# Nanobody substitutions against an Acinetobacter type VI secretion protein

The binder, a nanobody, covers a largely helical surface and adjoining loops on a type VI secretion protein from Acinetobacter sp. C16S1. All structures and binding outcomes here are computed, not measured.

Target: MICILSFIFLTTACHAKSYNLTQEQMQIKNFGFSYCLTKFNSKPLSDEASKAMGGYFQKGNHDENAYKNIKEFINNYVVNDNNVYKDTNDKSILMTCLDLYNLKEYNDIVKKQDKFIFR

Starting binder: QVQLVESGGGLVQAGGSLRLSCAASGSISNIHIMGWYRQAPGKERELVAAIYLASGSTYYADSVKGRFTISRDNAKNTVYLQMNSLKPEDTAVYYCAAVDLTRIKRYWGQGTQVTVSS

Numbering is sequential along each chain, not by an antibody scheme. Each design modifies the reference, the best binder so far. Target residues are marked as such; all others are the binder's.

## Y52D + L101Y

Q: In CDR2, Tyr52 hydrogen-bonds to the target's Lys51 and Gly55 backbones; in CDR3, Leu101 rests on target Met53 and Gly54. How is a binder carrying Y52D + L101Y predicted to fare?

A: Likely worse than the reference. No reliable pose emerges, and neither substitution can be blamed alone.

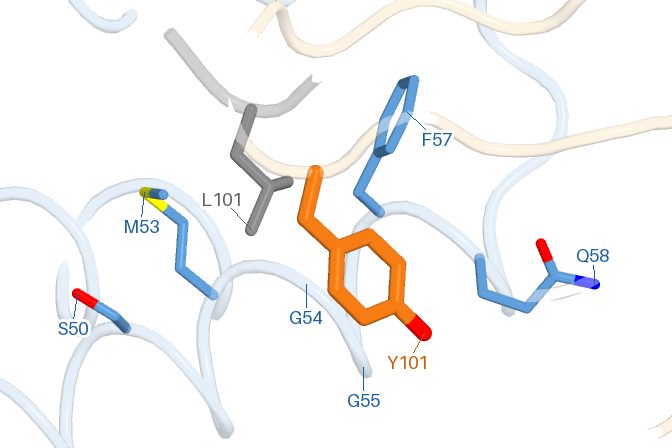
L101Y near target Met53 and Gly54, with the old side chain gray, the new orange and target residues blue. Only one of the repeated predictions is pictured each time, with dashes for its possible hydrogen bonds; the text follows the consensus of the predictions, so the two can differ.

## A50S

Q: Ala50 in CDR2 grazes target Gln58. Would A50S help or hurt predicted binding?

A: Help, making this the reference. Ser50 hydrogen-bonds to target Gln58, so a small hydroxyl apparently suits that amide. Among other shifts, Arg106 gains bonds to the target backbone while Tyr52 loses one.

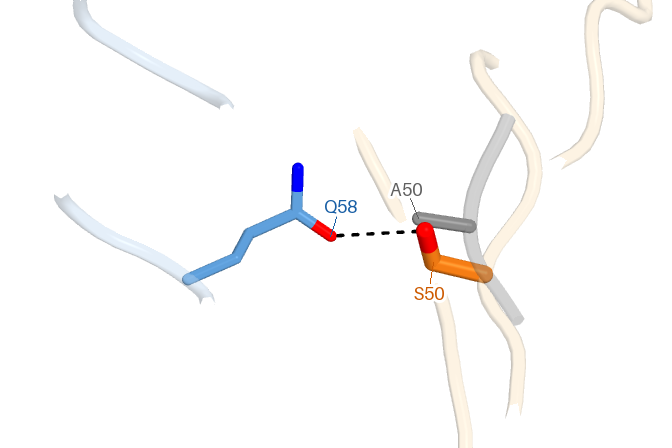
A50S beside target Gln58.

## S50N

Q: Ser50 now bonds to target Gln58. Up, down or flat: predicted binding after S50N?

A: Sharply down, with no dependable pose. Asparagine can also hydrogen-bond, but may be too large here.

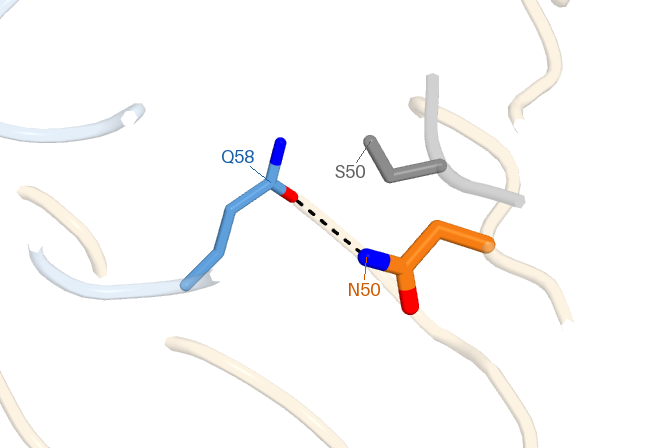
S50N beside target Gln58.

## I33S + K105N

Q: Ile33 in CDR1 lies against target Gln58, and Lys105 in CDR3 forms a salt bridge with target Glu64. Which prediction fits I33S + K105N: better, worse or tie?

A: Far worse. The binder's placement is uncertain; lost nonpolar contact, lost charge pairing or both could be responsible.

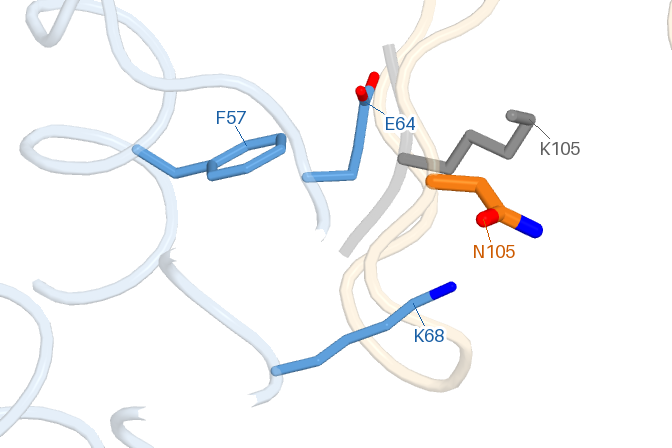
K105N near target Phe57, Glu64 and Lys68.

## Y52H + Y59T

Q: In CDR2, Tyr52 bonds to the target's Lys51 backbone and Tyr59 leans on target Lys59. How is Y52H + Y59T expected to fare?

A: Likely much worse than the reference. No clear pose results, though both shorter side chains might fail to reach their partners.

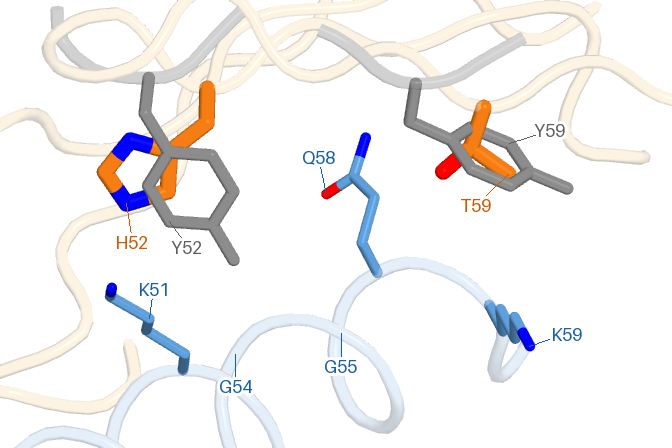
Y52H + Y59T near target Lys51, Gly55 and Lys59.

## S57D + I104G

Q: Ser57 in CDR2 has no lasting contact, while Ile104 in CDR3 meets target Phe31, Met53, Phe57 and Tyr67. Would S57D + I104G help or hurt the modelled interaction?

A: Help, and both are carried forward. Asp57 forms a salt bridge with target Lys51, while Gly104 only skims the surface. The new charge pair may outweigh the lost packing, but neither substitution is tested alone.

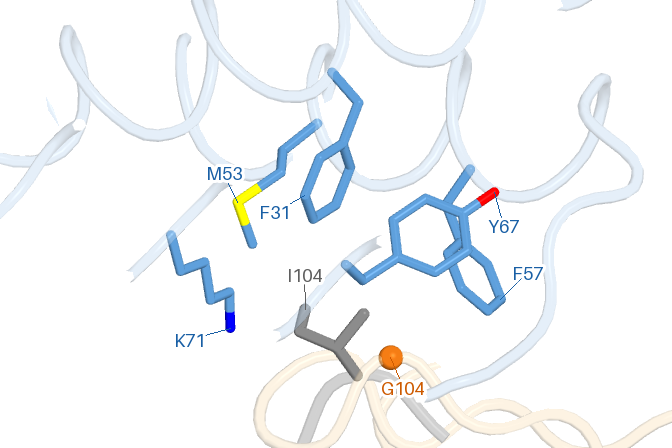
I104G near target Phe31, Met53, Phe57 and Tyr67.

## S50A + R106I

Q: Ser50 bonds to target Gln58. Arg106 in CDR3 hydrogen-bonds to target Tyr67 and the target backbone at Phe57, Gly60 and His62. Is predicted binding up, down or flat after S50A + R106I?

A: Far down, without a trustworthy pose. Neither new side chain can hydrogen-bond, which plausibly explains the drop.

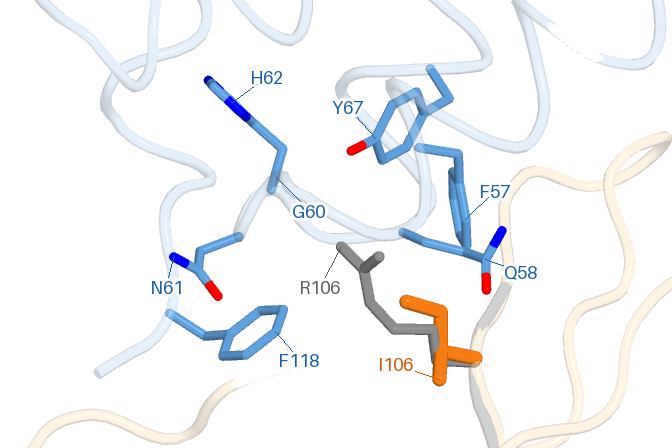
R106I, laid onto the reference's pose, near target Phe57, Gly60, His62 and Tyr67.

## I33L + Y52N

Q: Ile33 touches target Gly54 and Gln58; Tyr52 covers target Lys51 and Gly54 and bonds to that helix's backbone. Tag the prediction for I33L + Y52N: better, worse or tie?

A: Much worse. Leu33 keeps the same partners, but Asn52 makes no steady contact, so the missing ring is the likelier cause.

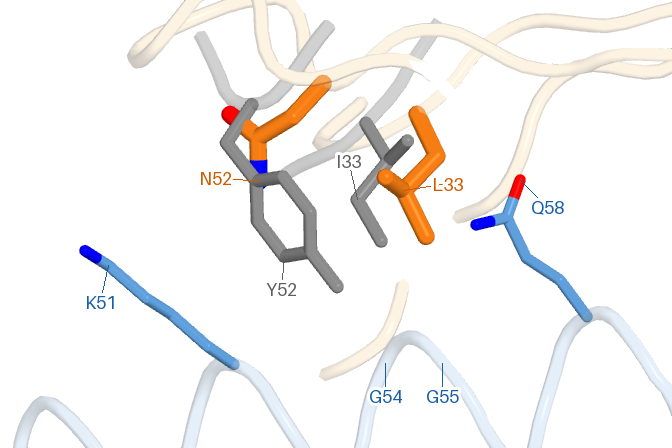
I33L + Y52N near target Lys51, Gly54 and Gln58.

## R103L + K105R

Q: In CDR3, Arg103 brushes target Glu64 and Lys105 pairs with its charge. Were the binder to carry R103L + K105R, what is the prediction?

A: Likely better than the reference, which it replaces. Leu103 still brushes that glutamate and Arg105 keeps the salt bridge, so the contacts do not explain the gain.

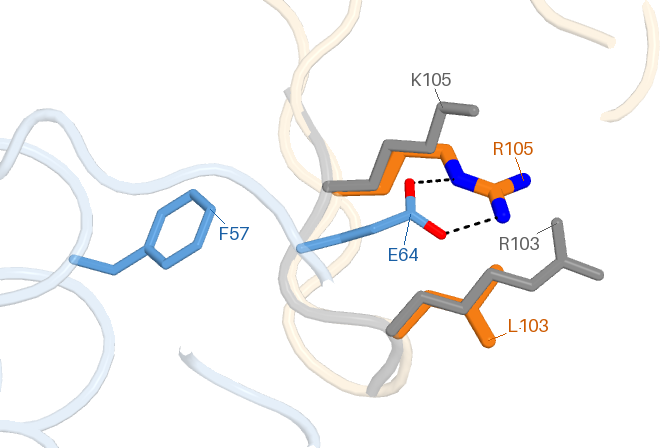
R103L + K105R near target Phe57 and Glu64.

## V99L

Q: Val99 in CDR3 sits against target Phe57. Is V99L expected to help or hurt?

A: Help, and it is kept. Leu99 reaches both target Phe57 and Gln58, and Tyr59 regains contact with target Lys59. The longer nonpolar side chain probably fills the space better.

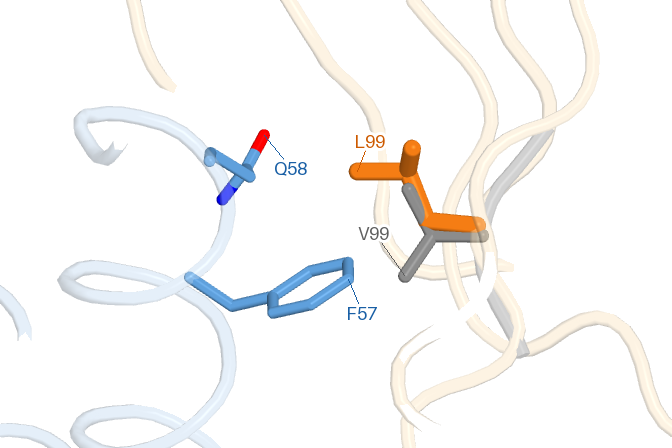
V99L beside target Phe57 and Gln58.

## Y52F

Q: Tyr52 bonds to the target backbone at Lys51 and Gly55. Up, down or flat: computed binding after Y52F?

A: Flat, so the reference stands. Phe52 loses those bonds but still covers target Lys51 and Gly54, suggesting that the ring matters more than the hydroxyl.

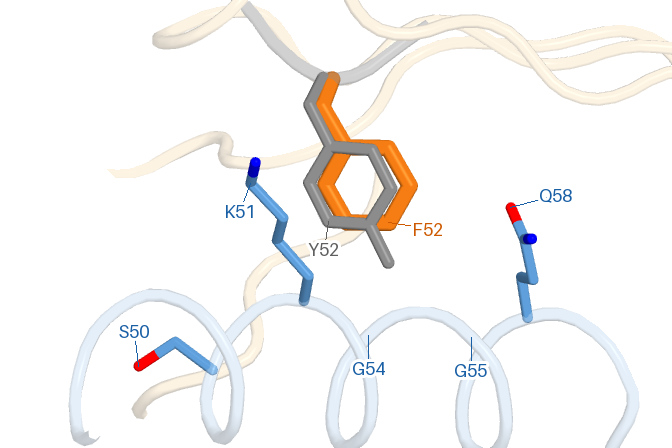
Y52F near target Lys51, Gly54 and Gly55.

## Y52F + L101V

Q: Tyr52 bonds to the target backbone. Leu101 contacts target Met53, Gly54 and Phe57, and its backbone bonds to target Lys71. Which prediction fits Y52F + L101V: better, worse or tie?

A: Tie, and neither is kept. These hydrogen bonds disappear, but both positions retain their packing partners, which seems to suffice.

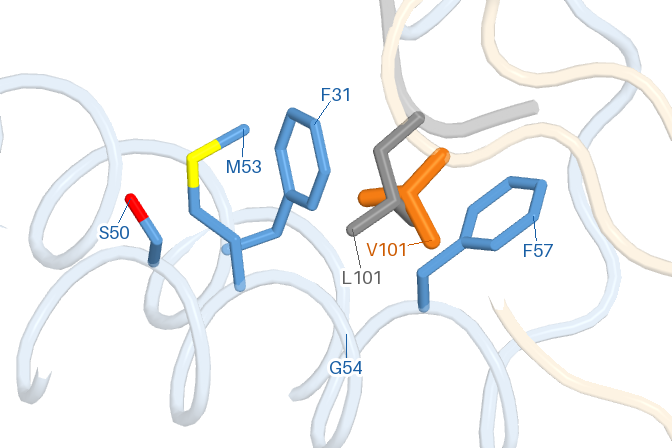
L101V near target Met53, Gly54 and Phe57.

## R106Q

Q: Besides its hydrogen bonds, Arg106 presses against target Phe57 and Phe118. How is R106Q predicted to fare?

A: Likely far worse than the reference. Gln106 touches both aromatic residues but makes none of the bonds. Arginine's long reach and guanidinium group probably suit the target's backbone carbonyls.

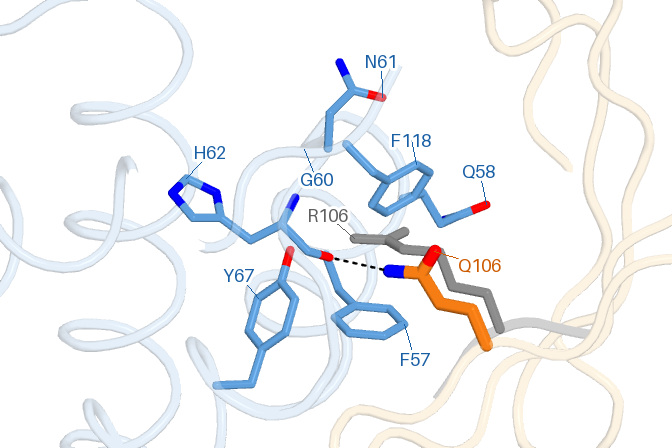
R106Q near target Phe57, Gly60, His62 and Phe118.

## R106S

Q: Arg106 bonds to the target loop at Gly60 and His62. Would R106S help or hurt predicted binding?

A: Hurt. Ser106 merely grazes target Phe57, and the lost bonds are again the probable cause. The contacts do not explain why serine costs less than glutamine.

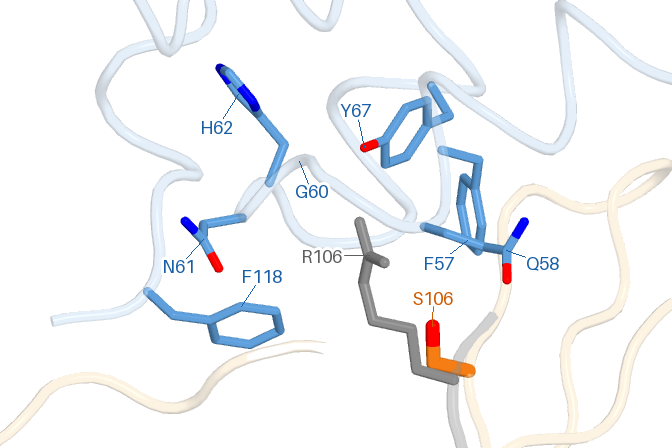
R106S near target Phe57, Gly60 and His62.

## G104E + R106L

Q: Gly104 skims target Phe57, Asp63, Glu64 and Tyr67, and Arg106 bonds to the neighbouring loop. Is modelled binding up, down or flat after G104E + R106L?

A: Steeply down, with no settled pose. Leucine cannot replace arginine's bonds, and nearby target acids may repel Glu104; the effects cannot be separated.

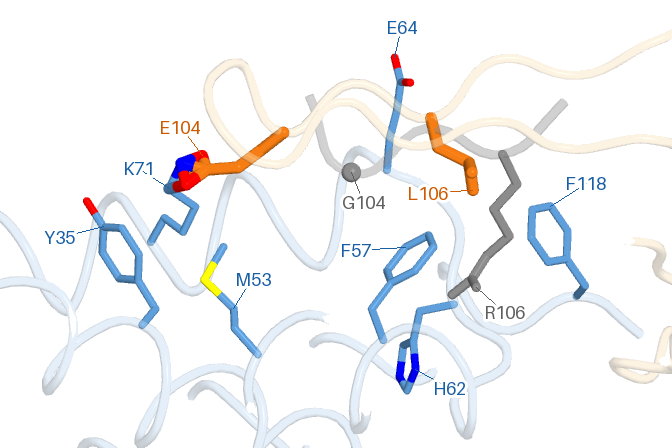
G104E + R106L near target Phe57, His62 and Glu64.

## Y52S + R105G

Q: Tyr52 covers target Lys51 and Gly54, and Arg105 pairs with target Glu64. Tag the prediction for Y52S + R105G: better, worse or tie?

A: Far worse. The binder cannot be placed reliably, perhaps because it loses both a ring and a salt bridge.

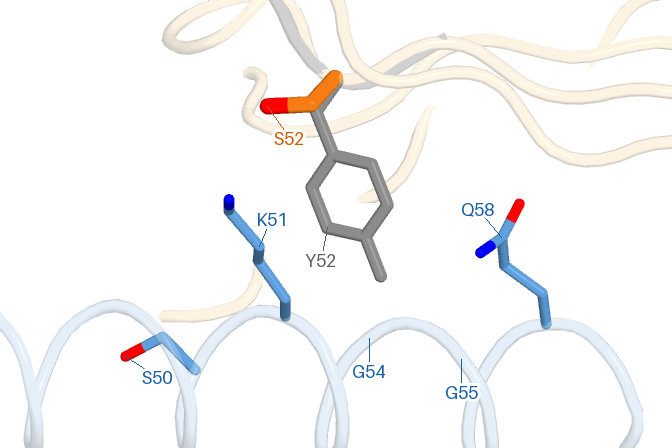
Y52S, laid onto the reference's pose, near target Lys51, Gly54 and Gly55.

## A50S + S57D + V99L + R103L + I104G + K105R

The best design, reached with V99L, carries these substitutions. It is predicted to bind far better than the start, with a confidently modelled interface.

Final binder: QVQLVESGGGLVQAGGSLRLSCAASGSISNIHIMGWYRQAPGKERELVASIYLASGDTYYADSVKGRFTISRDNAKNTVYLQMNSLKPEDTAVYYCAALDLTLGRRYWGQGTQVTVSS

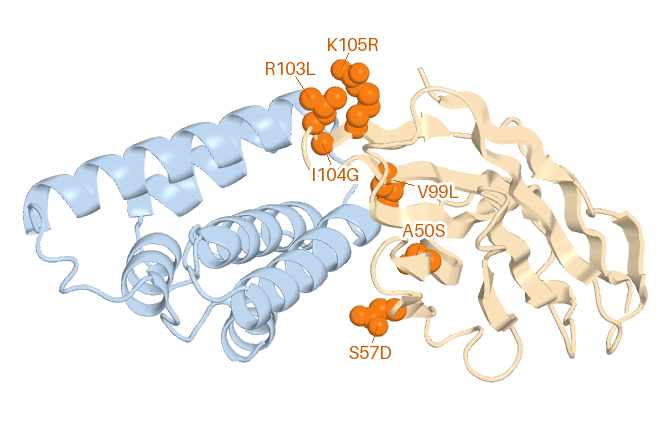
The final complex, with the target pale blue, the binder pale orange and changed side chains as orange spheres.

## What this target wants

Around target Gln58 and Phe57, the predictions favor a small hydroxyl at binder position 50 and leucine at 99, supported by aliphatic side chains at 33 and 101. They favor tyrosine or phenylalanine at 52 against the target helix, and arginine at 106 to bond with the target backbone. Complementary charges also feature, though neither is tested alone: Asp57 opposite target Lys51, and a positive residue at 105 opposite target Glu64.

The predictions argue against asparagine at 50 and against replacing Arg106. Designs that shrink residue 52 below phenylalanine or remove the charge at 105 also fare worse, though always alongside another substitution.